# Side-chain swaps in a minibinder against a Sphingomonas hemerythrin-like protein

The target is a hemerythrin-like domain-containing protein from Sphingomonas.

Target sequence: MPIAKLEREHRRILELAGSLEAIVAGPRPETPGLLMLARWNFTREVLSHLSNDDALVVVPLMGDRRPHIAQLAIQSRAQLRSLYDDFENHMDRWKGLPATTEWSYYRRDVQALIRRLRARIAAEESGIHHFLPVQRADPQPGLPADRRGVATE

Starting binder sequence: NKKIEKELKELEKFLLKVEKIKGKDDEDVKFLKKMLKEVKKIAKNSDSPKKVRLLVKDVKDFIESFLN

All structures and effects described here are computed predictions for the binding interface, not measurements.

## The binder's second and third helices

Modeling suggests that, upon p.Glu38Leu, the binder loses much of its affinity relative to the reference, the best design so far and at this point the starting sequence. Glu38, on the binder's second helix, hydrogen bonds to target Trp40 and forms a salt bridge with target Arg44. Leucine can do neither, and the variant has no reliable bound pose. The polar pairing probably helps hold this helix in register, so Glu38 stays.

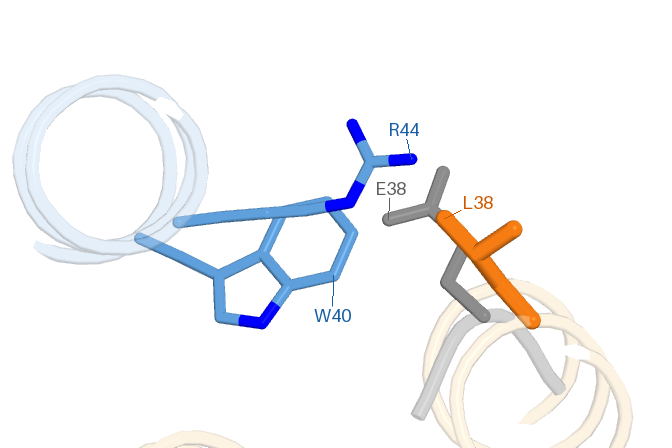
The p.Glu38Leu swap beside target Trp40 and Arg44, with the old side chain gray, the new one orange and target residues blue. Here and below, any dashes link polar atoms that lie close in one sampled model; only those that persist from model to model count as bonds in the text.

Grafting p.Phe66Ile onto the reference is predicted to loosen its grip on the target. Near the end of the binder's third helix, Phe66 rests against target Pro32 and Met36. The shorter isoleucine makes no consistent contact, suggesting that it takes the ring's reach to cover this nonpolar patch. Binder Lys57 gains packing against target Asp92, but the swap is dropped.

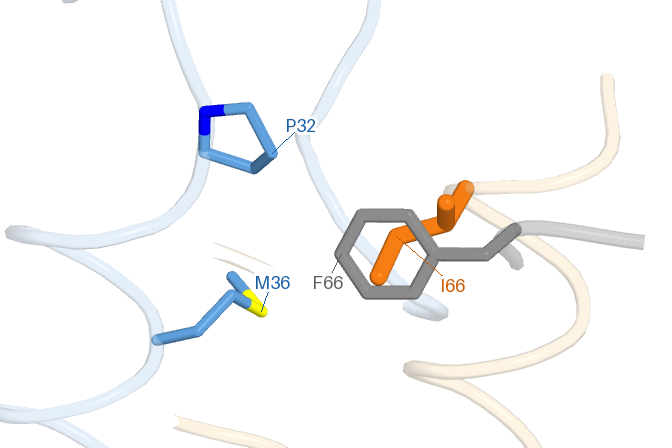
The p.Phe66Ile swap with target Pro32 and Met36.

## The binder face around target Trp40

Assuming the binder acquires p.Leu55Glu, the complex is expected to be far less stable. Leu55, on the third helix, nestles among target Trp40, Thr43, Arg44 and Leu47. With glutamate, the model cannot place the binder with confidence. Although an arginine is nearby, the site probably wants nonpolar packing, and burying a carboxylate carries a high cost in lost hydration.

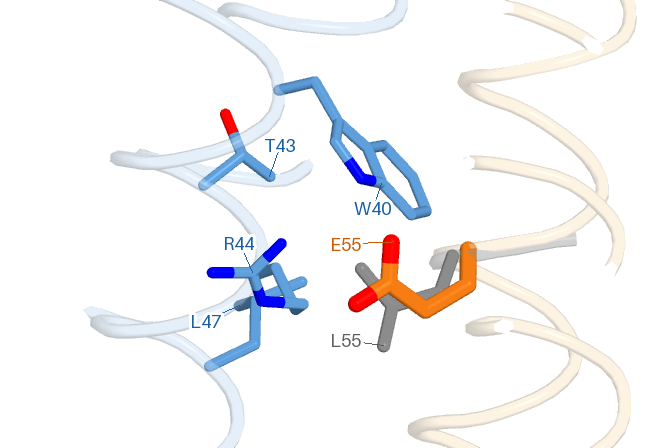
The p.Leu55Glu variant laid onto the reference pose, with target Trp40, Thr43, Arg44 and Leu47.

The predicted affinity conferred by p.Val39Leu roughly equals that of the reference. Both side chains lie against target Trp40 from the binder's second helix. Elsewhere, binder Asp28 gains a hydrogen bond to the backbone of target Gly33, and binder Leu32 meets target Met36, without a net benefit. The position seems to have room for one more carbon, but Val39 is retained.

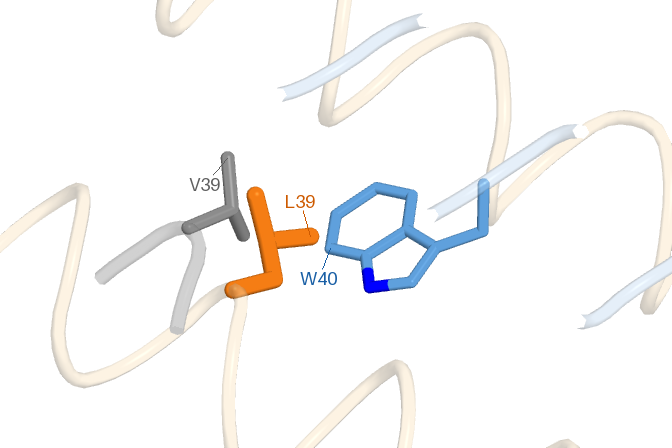
The p.Val39Leu swap with target Trp40.

Set against the reference, p.Val59Phe comes out far worse in the prediction. Binder Val59 touches target Trp40 from the third helix, and the phenylalanine variant has no dependable docked arrangement. A rigid ring may be too bulky for the space between the binder's helices and the target's indole.

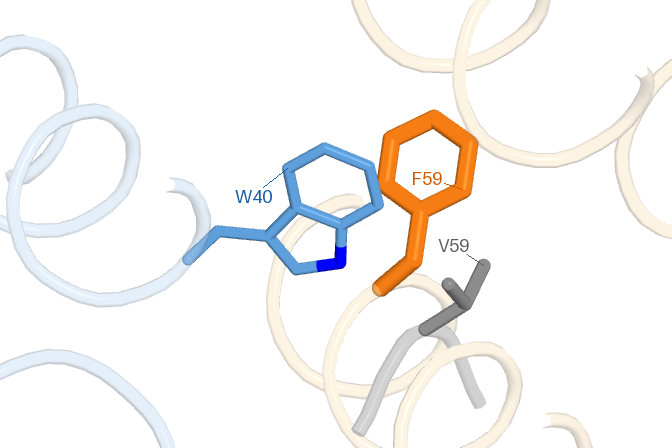
The p.Val59Phe swap with target Trp40.

Modeling suggests that p.Leu55Gln costs the binder a great deal of affinity. Leucine's fit against target Trp40, Thr43, Arg44 and Leu47 again gives way to an uncertain pose. Glutamine is neutral, so charge alone cannot account for the glutamate result. A polar tip of either kind appears poorly suited to this site.

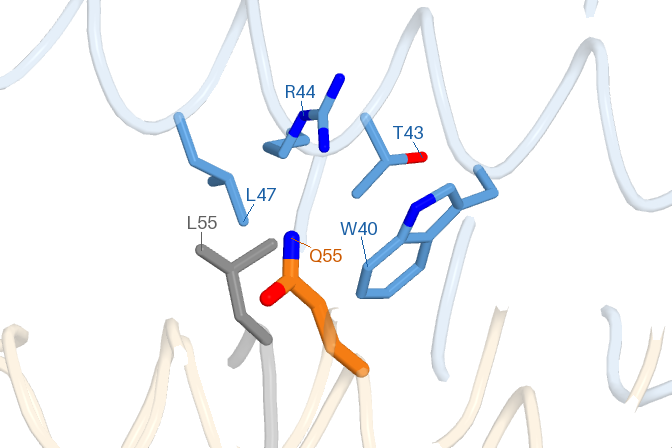
The p.Leu55Gln swap with target Trp40, Thr43, Arg44 and Leu47.

## The third helix, from target Lys95 to Leu47

Introducing p.Lys57Val into the reference loosens its modeled grip. Binder Lys57 forms a salt bridge with target Asp92, while also sitting near the like charge of target Lys95. Valine gives up both the attraction and the repulsion and has no lasting target contact. Its branched beta carbon also suits a helix poorly, so the loss need not come from the salt bridge.

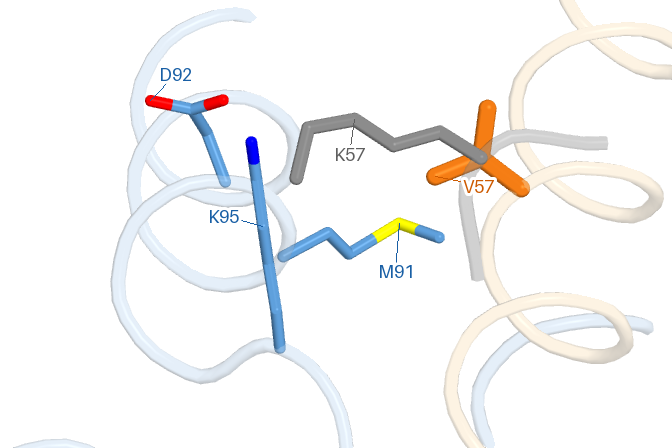
The p.Lys57Val swap with target Met91, Asp92 and Lys95.

If the binder takes on p.Leu55Ile, the predicted complex is much less stable. Isoleucine matches leucine in size and is similarly hydrophobic, yet no convincing pose emerges against target Trp40, Thr43, Arg44 and Leu47. It branches closer to the backbone, which suggests that this site is sensitive to shape as well as polarity. Leu55 stays in the binder.

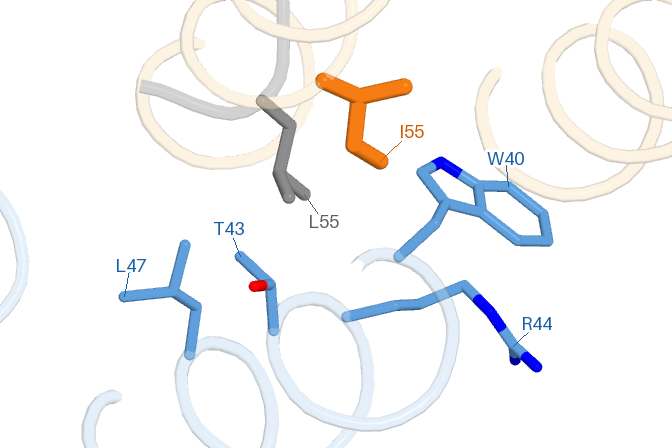
The p.Leu55Ile swap with target Trp40, Thr43, Arg44 and Leu47.

## The patches around target Leu37 and Thr43

The computed affinity conferred by p.Phe31Met exceeds that of the reference. On the binder's second helix, Phe31 lies over target Gly33 and Leu37. Methionine keeps those contacts and also reaches target Met36. A nonpolar chain that can bend plausibly follows this surface more closely than a flat ring does. This variant becomes the reference.

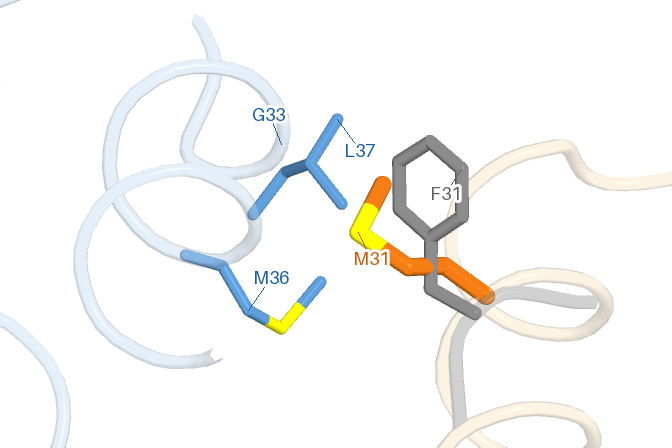
The p.Phe31Met swap with target Gly33, Met36 and Leu37.

Compared with that reference, p.Leu55Tyr is predicted to bind far worse. Where binder Leu55 fits among target Trp40, Thr43, Arg44 and Leu47, tyrosine leaves the binding mode unresolved. It brings both a large ring and a hydroxyl that needs a partner, and either could be hard to accommodate. The swap is discarded.

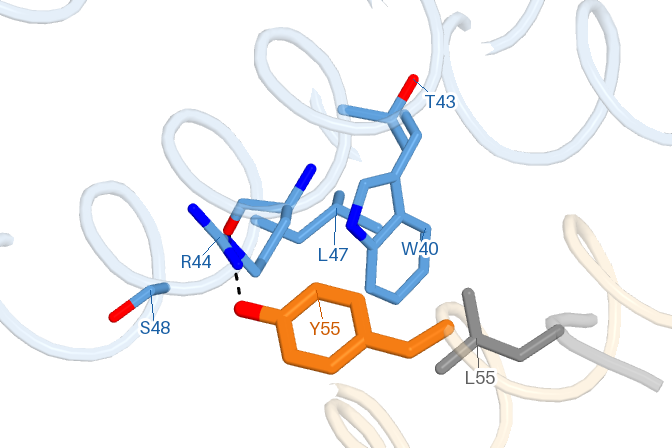
The p.Leu55Tyr swap with target Trp40, Thr43, Arg44, Leu47 and Ser48.

Modeling suggests that, upon p.Met31Leu, the binder gains affinity. Leucine covers the same target residues as methionine, namely Gly33, Met36 and Leu37, while a salt bridge between binder Asp58 and target Arg39 disappears. These contacts do not explain the gain. One possibility is that leucine offers a similar aliphatic fit with less flexibility to surrender on binding. Leu31 is carried forward in the reference.

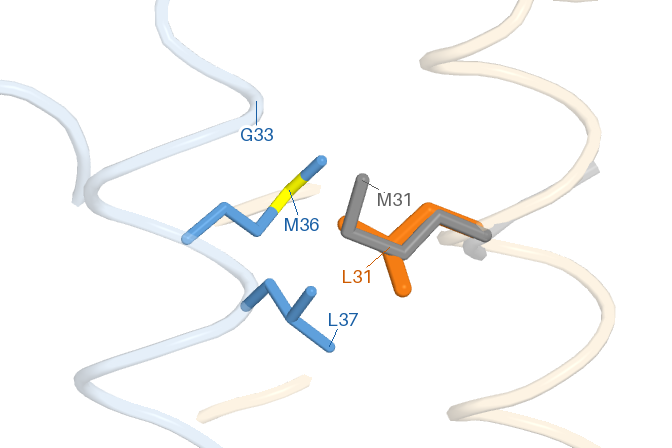
The p.Met31Leu swap with target Gly33, Met36 and Leu37.

## The middle of the third helix

Grafting p.Lys57His onto the reference leaves its predicted grip essentially unchanged. Histidine has no persistent target contact, so the salt bridge to target Asp92 goes, along with the close approach to target Lys95. Binder Asp58 also stops leaning on target Trp40. Since histidine and valine both give up the bridge, its loss is unlikely to be the whole reason for valine's result, and helix preference remains a candidate. The reference keeps Lys57.

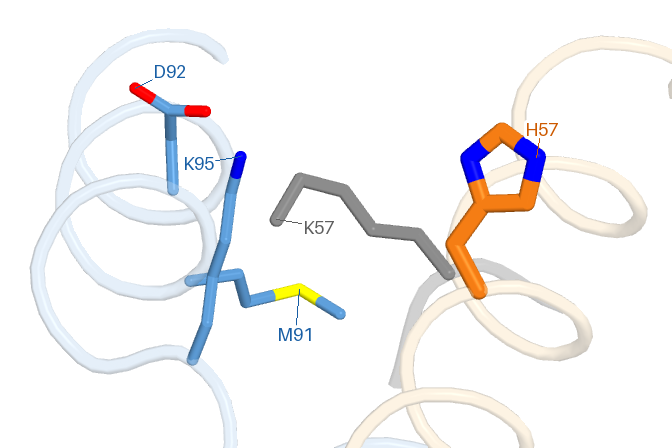
The p.Lys57His swap with target Met91, Asp92 and Lys95.

Assuming the binder acquires p.Asp58Gln, the complex is expected to be more stable. Binder Asp58 lies against target Trp40 and Met91, rather nonpolar company for a charged group. Glutamine instead packs against target Thr43 and hydrogen bonds to it. A longer, neutral side chain probably suits the spot because it is cheaper to bury and can reach a polar partner.

Nearby contacts shift too. Binder Arg53 gains a salt bridge with target Glu88, and binder Lys57 meets target Met91, while binder Phe62 loses touch with target Gly96. The benefit may therefore extend beyond the new hydrogen bond. The variant with Leu31 and Gln58 is now the reference.

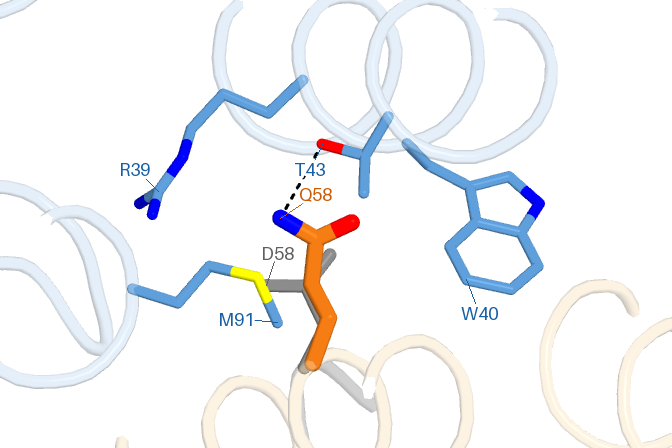
The p.Asp58Gln swap with target Arg39, Trp40, Thr43 and Met91.

## Around target Trp40 and Met36

The modeled affinity conferred by p.Val59Leu is about equal to that of the reference. Leucine preserves valine's contact with target Trp40. Binder Glu38 gains packing against target Arg44 and binder Phe62 against target Trp40, while binder Asp28 moves off target Met36. Taken with the phenylalanine variant, this suggests room for a modestly larger aliphatic group but not for that ring. Val59 remains.

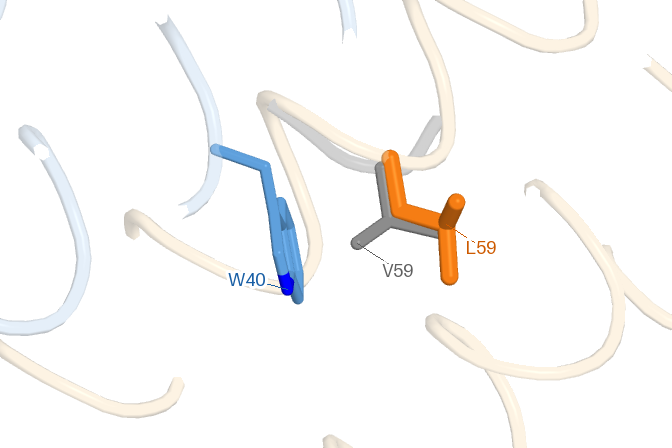
The p.Val59Leu swap with target Trp40.

Weighed against the reference, p.Met35Phe comes out equivalent in the prediction. Met35, on the binder's second helix, sits against target Met36 and Trp40. Phenylalanine keeps both and extends to target Leu37. Either hydrophobic side chain appears to cover the patch adequately, and the swap is not adopted.

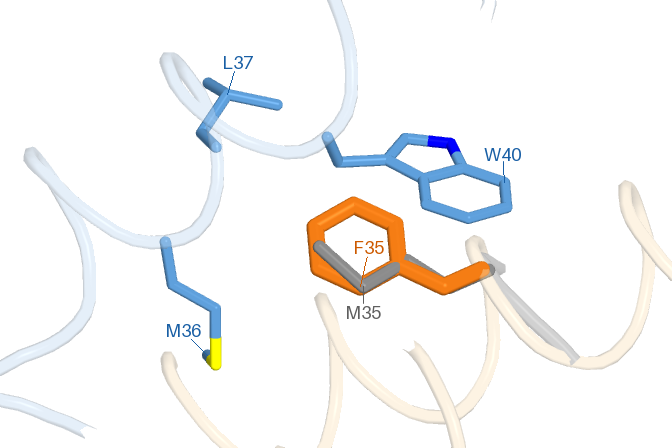
The p.Met35Phe swap with target Met36, Leu37 and Trp40.

Modeling suggests that the binder retains about the same affinity upon p.Phe62Trp. Phe62, on its third helix, contacts target Met36 and Arg39. The larger indole adds target Pro32, Leu35 and Gly96, and binder Gln58 gains a hydrogen bond to the backbone of target Trp40. The contacts leave it unclear why this brings no advantage, a reminder that a wider footprint need not be a better fit. Phe62 is kept.

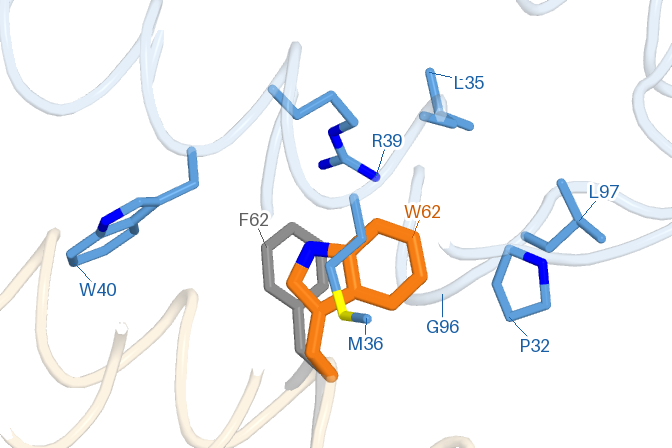
The p.Phe62Trp swap with target Pro32, Leu35, Met36, Arg39, Trp40, Gly96 and Leu97.

Placing p.Leu55Phe in the reference is predicted to loosen its grip, though the drop is less severe than with the other swaps here. Phenylalanine keeps leucine's contacts with target Trp40, Thr43, Arg44 and Leu47, and binder Leu54 gains target Met91. However, binder Ile42 parts from target Arg44, and binder Ser48 loses its hydrogen bond to target Ser51. The ring may fit only by displacing its neighbors. Tyrosine's larger loss could reflect its hydroxyl, although that swap is made in a different reference.

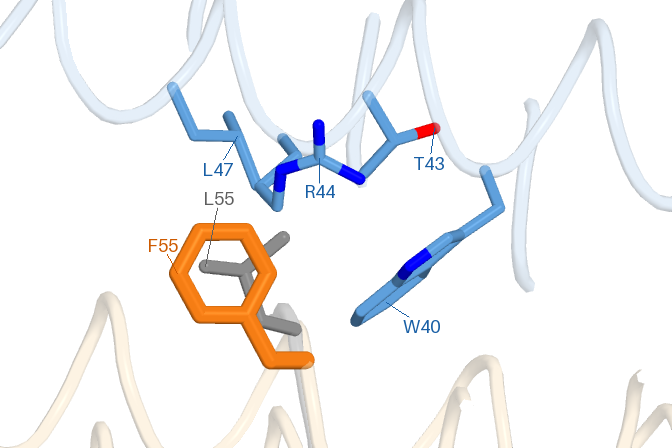
The p.Leu55Phe swap with target Trp40, Thr43, Arg44 and Leu47.

## The target's Lys95 loop and Met36

Should the binder acquire p.Asp61Phe, the computed complex is far less stable. Asp61, on the binder's third helix, lies against Lys95 in a target loop. Phenylalanine spreads across target Arg39, Trp94, Lys95 and Gly96, but binder Gln58 loses its hydrogen bond to target Thr43. Binder Lys57 shifts away from target Asp92 and Lys95 to pair with target Glu88, and binder Leu54 meets target Met91. The ring probably disturbs the seating of the helix, and it also removes a negative charge from a positively charged neighborhood. Asp61 stays.

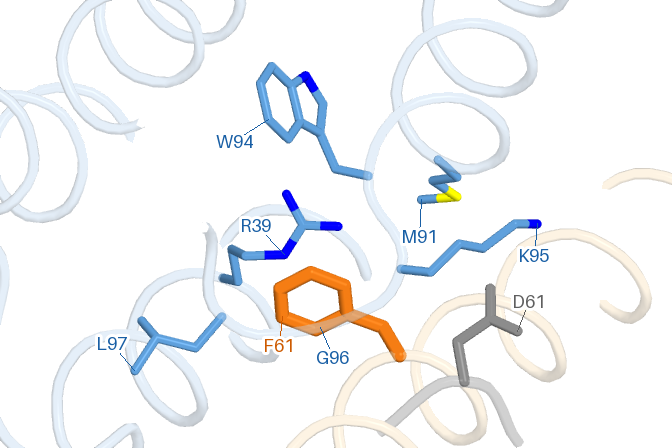
The p.Asp61Phe swap with target Arg39, Met91, Trp94, Lys95, Gly96 and Leu97.

The predicted affinity conferred by p.Leu32Phe trails that of the reference. Both side chains touch target Met36 from the binder's second helix, so the ring finds no new partner. Binder Lys50 gains a salt bridge with target Asp85, and binder Phe62 reaches target Lys95. Meanwhile the binder loses the contacts of Asp28 with target Met36, Val39 with target Trp40, and Ser48 with target Ser51. Such scattered changes suggest that the extra bulk shifts the binder as a whole, and the swap is dropped.

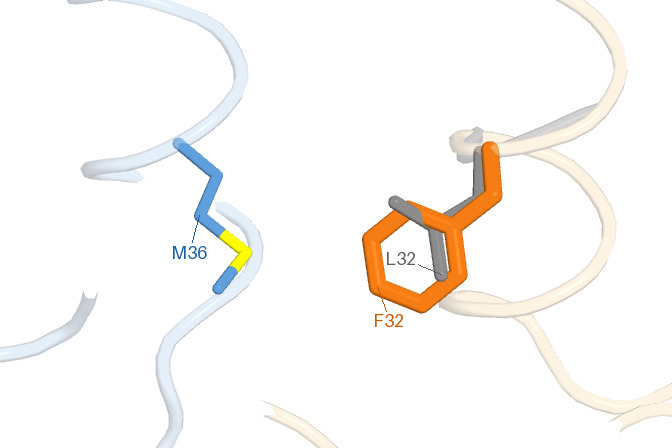
The p.Leu32Phe swap with target Met36.

## The whole interface

The best design carries p.Phe31Leu, reached by way of methionine, and p.Asp58Gln. It is predicted to bind far better than the starting design, and its interface is modeled with confidence.

Final binder sequence: NKKIEKELKELEKFLLKVEKIKGKDDEDVKLLKKMLKEVKKIAKNSDSPKKVRLLVKQVKDFIESFLN

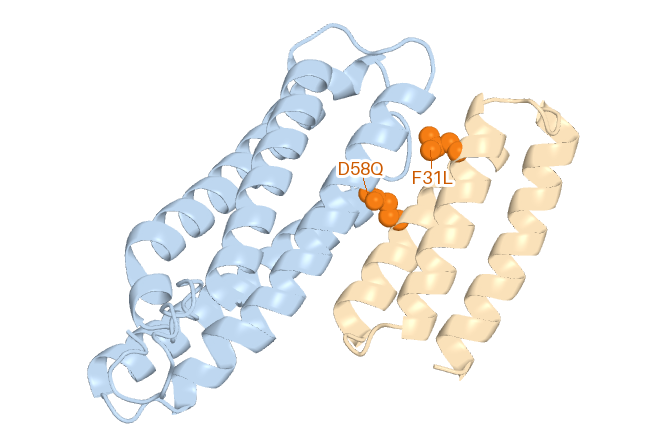
The final complex, with the target pale blue, the binder pale orange and the side chains that differ from the start as orange spheres.

The predictions favor a closely fitted nonpolar core around target Trp40. Binder position 55 is the most demanding of those explored: leucine is preferred over polar side chains, aromatic rings and even its own isomer. Binder positions 39 and 59 accept valine or leucine, and position 35 accepts methionine or phenylalanine. Toward target Met36 and Leu37, binder position 31 does best with leucine, then methionine, then phenylalanine. Toward target Pro32, Met36 and Arg39, phenylalanine suits binder position 66, and either phenylalanine or tryptophan suits position 62.

Around that core, the models favor polar side chains matched to their neighbors: binder Glu38 for target Trp40 and Arg44, neutral Gln58 for target Thr43, and Asp61 beside target Lys95. Binder position 57 takes lysine or histidine, so its salt bridge appears dispensable. The predictions argue against shortening the binder's Phe66 to isoleucine, replacing its Glu38 with leucine, putting valine at 57, or adding phenylalanine at 32, 55, 59 or 61. On this target, they reward side chains that fit without unsettling nearby contacts more than those that simply cover more surface.